# Fitting an antibody to the helices and strands of a NIPSNAP domain

The site on this NIPSNAP domain-containing protein poses a mixed chemical problem. Aromatic and aliphatic side chains lie among arginines, lysines and glutamates, so an antibody must cover greasy patches without stranding charges away from water. Structures and binding changes alike come from computer prediction here, not from experiments.

Target sequence: MTSSIDLEQPRMKVTCHVRYVINPEMIEEFEHYAKLWIPLVERFGGQHHGYFLPSEGANDIALALFSFPSLAVYEIYRNNSAKDTACLAAFGYAKKHKFILRYERNFMRPVLG

Starting antibody Fv: VH: EVQLVQSGAEVKKPGSSVKVSCKASGYIFTFHNISWVRQAPGQGLEWMGEIDLEFDNTYYAQKFQGRVTITADESTSTAYMELSSLRSEDTAVYYCARSGFFGFYLGYWGQGTLVTVSS VL: NFMLTQPHSVSESPGKTVTISCTRSSGSIGRSYMQWYQQRPGSAPTTVIYRNTNRPSGVPDRFSGSIDSSSNSASLTISGLKTEDEADYYCQSYDRSKGGVVFGGGTKLTVL

Predicted structure:
Amino acid sequence: MTSSIDLEQPRMKVTCHVRYVINPEMIEEFEHYAKLWIPLVERFGGQHHGYFLPSEGANDIALALFSFPSLAVYEIYRNNSAKDTACLAAFGYAKKHKFILRYERNFMRPVLG
Amino acid sequence: EVQLVQSGAEVKKPGSSVKVSCKASGYIFTFHNISWVRQAPGQGLEWMGEIDLEFDNTYYAQKFQGRVTITADESTSTAYMELSSLRSEDTAVYYCARSGFFGFYLGYWGQGTLVTVSS
Amino acid sequence: NFMLTQPHSVSESPGKTVTISCTRSSGSIGRSYMQWYQQRPGSAPTTVIYRNTNRPSGVPDRFSGSIDSSSNSASLTISGLKTEDEADYYCQSYDRSKGGVVFGGGTKLTVL
Repeated sequence: MTSSIDLEQPRMKVTCHVRYVINPEMIEEFEHYAKLWIPLVERFGGQHHGYFLPSEGANDIALALFSFPSLAVYEIYRNNSAKDTACLAAFGYAKKHKFILRYERNFMRPVLG
Repeated sequence: EVQLVQSGAEVKKPGSSVKVSCKASGYIFTFHNISWVRQAPGQGLEWMGEIDLEFDNTYYAQKFQGRVTITADESTSTAYMELSSLRSEDTAVYYCARSGFFGFYLGYWGQGTLVTVSS
Repeated sequence: NFMLTQPHSVSESPGKTVTISCTRSSGSIGRSYMQWYQQRPGSAPTTVIYRNTNRPSGVPDRFSGSIDSSSNSASLTISGLKTEDEADYYCQSYDRSKGGVVFGGGTKLTVL
């Protein structure tokens, strides 16, 4: 253990990988959605590693990666996001435009060196 | 407390349609998928389809494609399953079930709705 | 598409241990999480195991789940059997290629 005055930093023990199938005609709308979520995840104690949009190759696959200290903290984030005005606006934006056709969330153990 | 409360039993004639409701409470309705599962008398569980309320997408088992319609009303936190062109083989208990946050398990189930199809 | 195969019935005496198998017909058992449900007569199913090995709150620790990659199967093990454990048990997984839920055929557990 460190000295009695040191504070332990949160360790990110889980990474959420989200694979989206998106409407390729609505990439700009998806990018706007991504920009909304990066700071929102961080406001709730997550570490966002970014969104990755089509460039070369498949035109309809996007990825997002973000981490939390635990699945319990992730669950608290999800529940609290439902009460947050900015999160509700982001949820509404996606529902209105329907650019996400399918998605998959996988919770992974990070190995960072 | 999570609850899923379904509409009451129905008796239907062949060729007609049935619409079963599933009212959800105790959680954020749009954050969890609702699946519909049926069970004929003495038989096993059979998945019919589900609705993804977060992104408003619907998925159907191939067996029911074209006969089943799954919808939801967010203002009342209620999901619906409508099965058309009913046959006697559609006599079953119909369940709604909510998925959990993690993986594709059906963590909470409604009480079931008996649909009897007879002439 | 894959199927999940369970024995039709199993029986065992109170206080003993029973294992119910669930074999996946194609693709690795490890590709998707396995769930187990208990259904008593006249009642909706309830979850006893989720994500291969986890118990929901309120499920006794005598219920356990496991995965065996070599036989491509999952198992539900119930130790210290009680008469109240007499029920139908279903395994369930998810078909990622077709986007749907797959149930096993169910196993009737009789406690004699």

Numbering runs sequentially along each chain rather than by an antibody scheme. Each trial mutates the incumbent, the best design so far.

## Trial 1: Heavy-chain Phe31 to Leu

Heavy-chain Phe31, in CDR-H1, rests against target Ala82 and Phe91. Mutating it to Leu seems to enhance predicted affinity greatly, and the variant becomes the incumbent.

Leucine keeps target Ala82 and trades Phe91 for Asn79. A smaller, branched side chain may fit this helical surface more comfortably than a rigid ring.

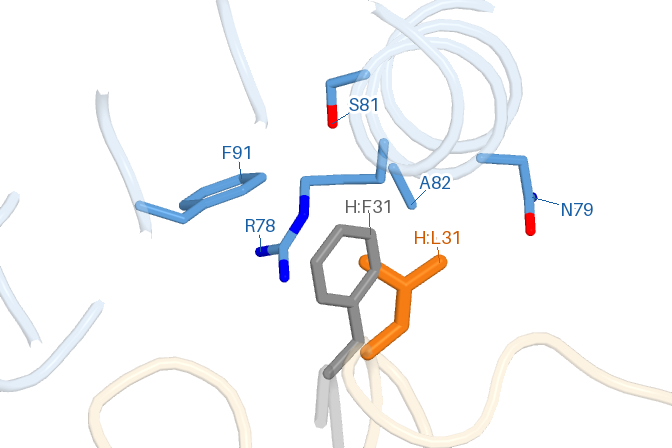
Heavy-chain Phe31 (gray) to Leu (orange), with target residues including Asn79, Ala82 and Phe91 in blue. The close-ups each come from a single predicted structure, whose polar contacts are dashed; the description keeps to bonds found in a majority of the models.

## Trial 2: Heavy-chain Ile28 to Phe

Heavy-chain Ile28, also in CDR-H1, touches target Ala82 and Lys83. The Phe variant is predicted to gain affinity and is carried forward.

The ring meets the same partners, so the contacts alone do not explain the gain.

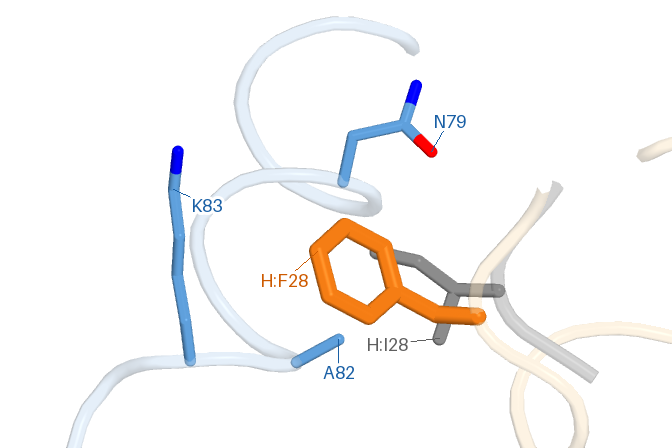
Heavy-chain Ile28 to Phe, beside target Asn79, Ala82 and Lys83.

## Trial 3: Heavy-chain Asn57 to Glu

In CDR-H2, heavy-chain Asn57 hydrogen-bonds to target Lys98 and the backbone of target Ile100. Think of Glu here as a large downgrade to predicted binding; the incumbent stays.

Glutamate bonds to the target's Arg102 backbone instead. Heavy-chain Glu54 loses target Phe91, and heavy-chain Phe55 loses target Tyr33 and Ala94. Another charge in this already acidic loop may disturb its packing.

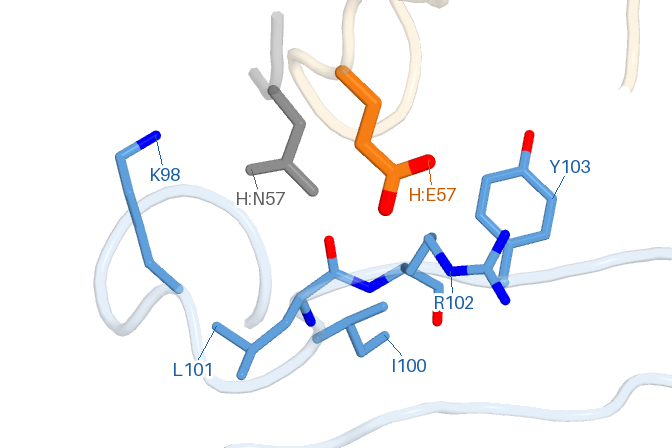
Heavy-chain Asn57 to Glu, with target Lys98, Ile100 and Arg102.

## Trial 4: Heavy-chain Phe55 to Leu

Heavy-chain Phe55 of CDR-H2 nestles among target Tyr33, Ala94, Ile100 and Tyr103. I'd call Leu a predicted loser for binding, so Phe remains.

Leucine retains target Ile100 and Tyr103 and adds a backbone hydrogen bond with target Lys98, but misses the other two partners. This hydrophobic cluster probably needs the ring's reach.

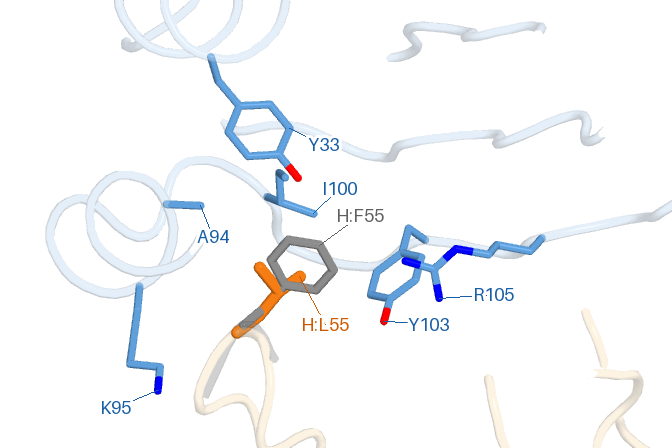
Heavy-chain Phe55 to Leu, among target Tyr33, Ala94, Ile100 and Tyr103.

## Trial 5: Heavy-chain Tyr59 to Trp

Heavy-chain Tyr59, further along CDR-H2, lies against target Arg102. Trp seems to diminish modelled affinity and is dropped.

Tryptophan only grazes the arginine, and heavy-chain Asp56 loses its backbone hydrogen bond with target Lys98. The bulkier ring may be unable to sit as tyrosine does.

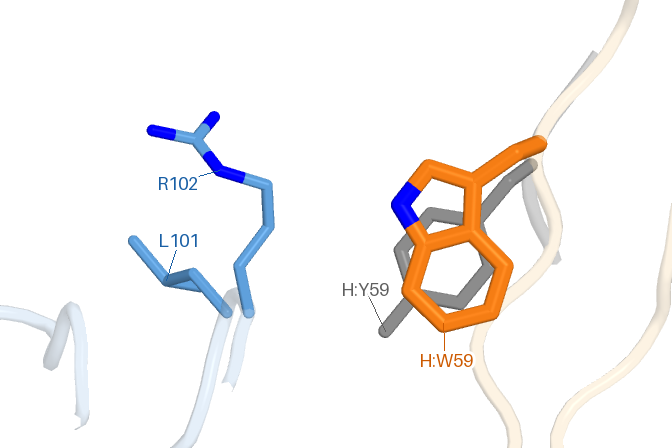
Heavy-chain Tyr59 to Trp, near target Leu101 and Arg102.

## Trial 6: Heavy-chain Phe28 to Pro, Leu53 to Thr and Phe101 to Met

Heavy-chain Phe28 contacts target Ala82 and Lys83, heavy-chain Leu53 (CDR-H2) makes a backbone hydrogen bond with target Lys95, and heavy-chain Phe101 (CDR-H3) leans on target Glu75 and Arg78. The triple variant is expected to lose a great deal of affinity, and the incumbent stands.

Threonine and methionine preserve their predecessors' contacts, while proline keeps only target Ala82. Heavy-chain Asp56 and Asn57 lose hydrogen bonds with target Lys98 and Ile100, respectively. CDR-H2 may have shifted, but no single mutation can be blamed.

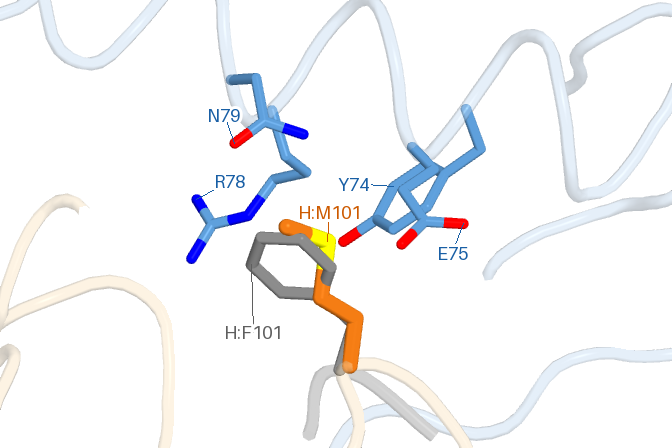
Heavy-chain Phe101 to Met, with target Tyr74, Glu75 and Arg78.

## Trial 7: Heavy-chain Thr30 to Glu

Heavy-chain Thr30, in CDR-H1, just brushes target Lys95. Think of Glu as a downgrade to computed binding; Thr is retained.

Glutamate also scarcely reaches the lysine and forms no salt bridge: nearby opposite charges need not pair. The contacts leave the loss unexplained.

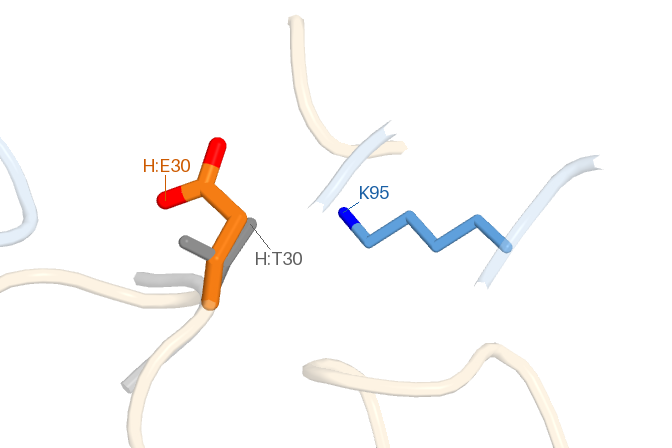
Heavy-chain Thr30 to Glu, near target Lys95.

## Trial 8: Heavy-chain Leu31 to Val

In the incumbent's CDR-H1, heavy-chain Leu31 sits against target Ala82. I'd call Val a loser for predicted binding, and Leu stays.

Valine keeps that contact and adds a backbone hydrogen bond with target Arg78, while heavy-chain Asn57 loses its bond to target Ile100. With both Phe and Val faring worse, leucine's intermediate size plausibly fits best.

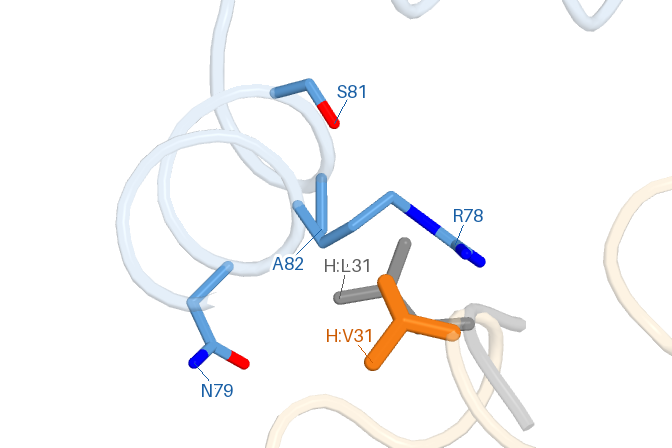
Heavy-chain Leu31 to Val, beside target Arg78, Asn79 and Ala82.

## Trial 9: Heavy-chain Glu54 to Ile

Heavy-chain Glu54, in CDR-H2, forms salt bridges with target Arg78 and Arg105 and touches target Phe91. Ile seems to diminish predicted affinity, leaving the incumbent in place.

Isoleucine still meets the ring but cannot pair with either arginine. Leaving those charges without their partner is the likely cost.

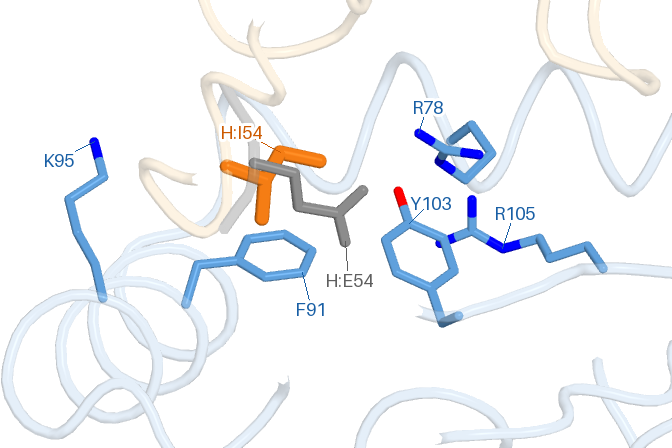
Heavy-chain Glu54 to Ile, with target Arg78, Phe91 and Arg105.

## Trial 10: Heavy-chain Asn57 to Leu, Ser99 to Gly and Phe101 to Met

Heavy-chain Asn57 hydrogen-bonds to target Lys98 and Ile100. In CDR-H3, heavy-chain Ser99 has no stable target contact, and heavy-chain Phe101 meets target Glu75 and Arg78. This variant is predicted to gain substantial affinity, and all three mutations enter the incumbent.

Leucine lies against target strand residues Leu101 and Tyr103, methionine adds target Tyr74, and glycine has no lasting partner. The added nonpolar packing may outweigh the lost hydrogen bonds, including one from light-chain Arg96 to target Asn106. No mutation's share is isolated, and the same methionine appears in Trial 6's losing combination.

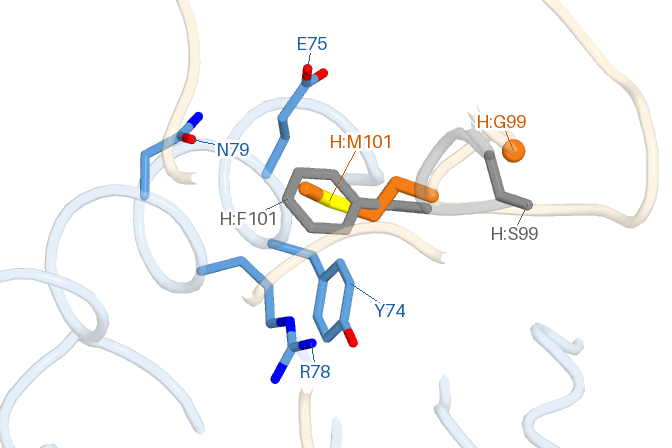
Heavy-chain Phe101 to Met and Ser99 to Gly, with target Tyr74, Glu75 and Arg78.

## Trial 11: Heavy-chain Leu57 to Asn and Met101 to Phe, light-chain Gly100 to Ser

Heavy-chain Leu57 covers target Leu101 and Tyr103, and heavy-chain Met101 meets target Tyr74, Glu75 and Arg78. Light-chain Gly100, in CDR-L3, makes no persistent contact. Think of this set as a downgrade to modelled binding; none of it is kept.

Asparagine restores its hydrogen bonds at the expense of strand packing, phenylalanine gives up target Tyr74, and serine finds no steady partner. This suggests that the leucine, the methionine or both help, though an indirect effect of serine remains possible.

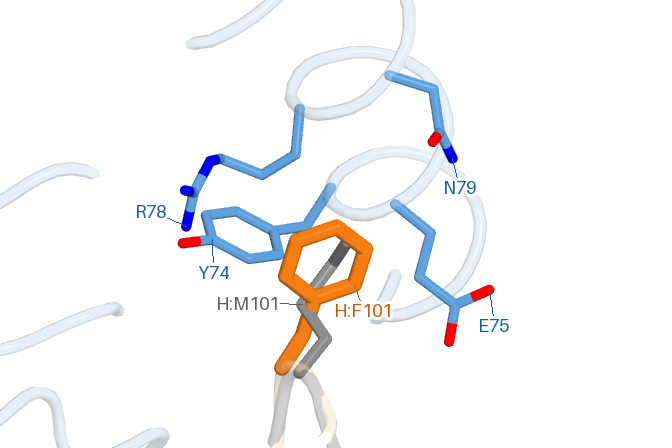
Heavy-chain Met101 to Phe, with target Tyr74, Glu75 and Arg78.

## Trial 12: Heavy-chain His32 to Tyr

Heavy-chain His32, in CDR-H1, has no consistent contact with the target. I'd call Tyr roughly neutral for predicted binding, and His stays.

Tyrosine only skims target Glu75 and Asn79, probably too lightly to matter.

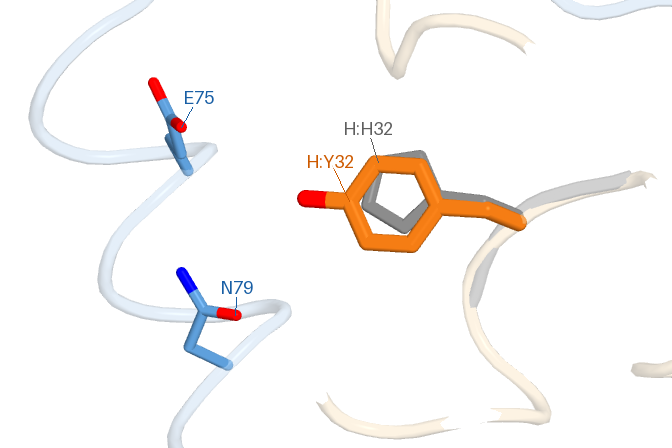
Heavy-chain His32 to Tyr, near target Glu75 and Asn79.

## Trial 13: Heavy-chain Phe28 to Pro

Heavy-chain Phe28 now spans target Asn79, Ala82 and Lys83. Pro seems to leave predicted affinity about intact, and the incumbent keeps Phe.

Proline touches only target Ala82, and heavy-chain Leu31 loses target Asn79. Despite Trial 2, the ring appears dispensable in this background, for reasons the contacts do not reveal.

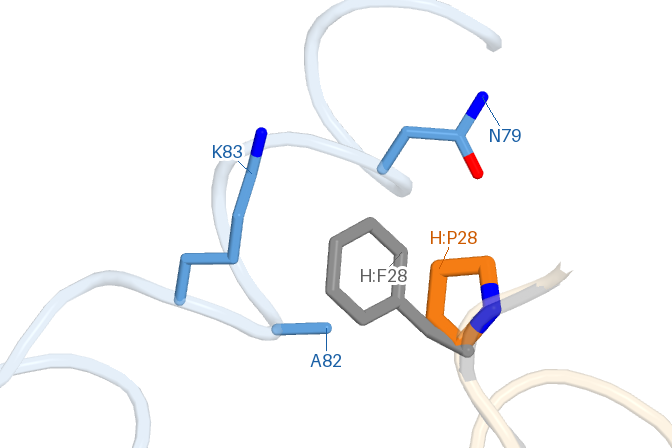
Heavy-chain Phe28 to Pro, beside target Asn79, Ala82 and Lys83.

## Trial 14: Heavy-chain Leu53 to Tyr

Heavy-chain Leu53, in CDR-H2, engages target Lys95 through a backbone hydrogen bond. The Tyr variant is expected to lose affinity and is set aside.

Tyrosine keeps the bond and also presses against the lysine, while heavy-chain Leu31 loses target Asn79. The larger side chain may nudge neighbouring CDR-H1 out of position.

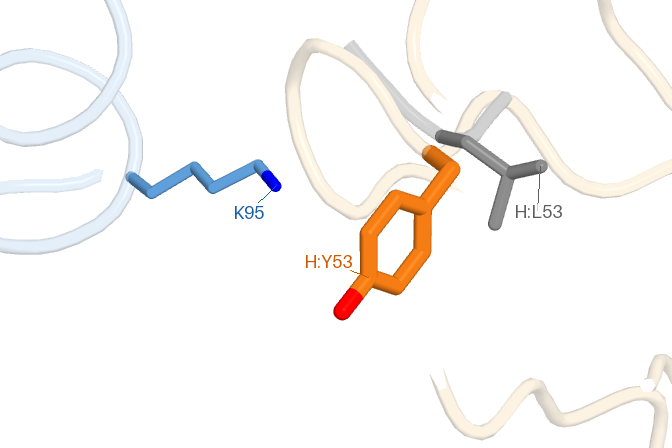
Heavy-chain Leu53 to Tyr, beside target Lys95.

## The final design and what the target wants

The best design comes from Trial 10. It carries heavy-chain Ile28 to Phe, Phe31 to Leu, Asn57 to Leu, Ser99 to Gly and Phe101 to Met. Its interface is confidently modelled, and its predicted binding is far better than the starting design's.

Final sequence: VH: EVQLVQSGAEVKKPGSSVKVSCKASGYFFTLHNISWVRQAPGQGLEWMGEIDLEFDLTYYAQKFQGRVTITADESTSTAYMELSSLRSEDTAVYYCARGGMFGFYLGYWGQGTLVTVSS VL: NFMLTQPHSVSESPGKTVTISCTRSSGSIGRSYMQWYQQRPGSAPTTVIYRNTNRPSGVPDRFSGSIDSSSNSASLTISGLKTEDEADYYCQSYDRSKGGVVFGGGTKLTVL

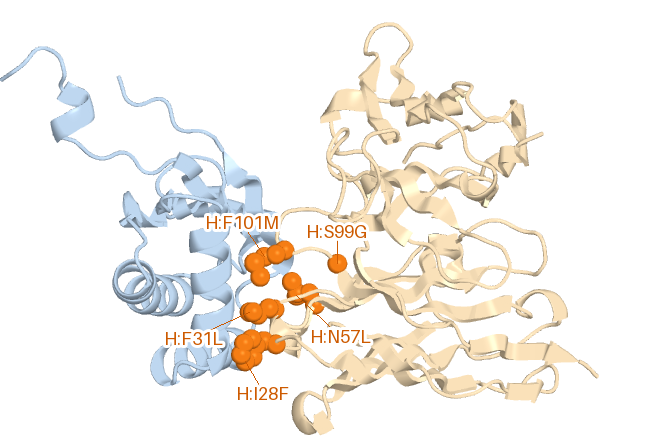
The final complex, with the target pale blue, the antibody pale orange and side chains that differ from the start as orange spheres.

The predictions favor nonpolar packing around well-paired charges, mostly supplied by the heavy chain. In CDR-H2, they favor an acid at heavy-chain position 54 for target Arg78 and Arg105, and an aromatic ring at heavy-chain position 55 for the cluster around target Ile100. Against the helix bearing target Ala82, they favor medium-sized heavy-chain Leu31, while heavy-chain position 28 accepts Phe or Pro in the final background. Heavy-chain Leu57, Gly99 and Met101 are favored as a set.

Other modelled contacts go untested: heavy-chain Asp52 hydrogen-bonds to target Tyr103, and heavy-chain Phe102 covers target Leu71, Tyr74, Glu75 and Phe107. Salt bridges join heavy-chain framework Glu74 to target Lys95, and light-chain Arg96 to target Glu104.

On the heavy chain, the predictions disfavor glutamate at 30 or 57, bulkier rings at 53 or 59, shrinking Leu31 or Phe55, and trading the charge of Glu54 for a hydrophobic side chain.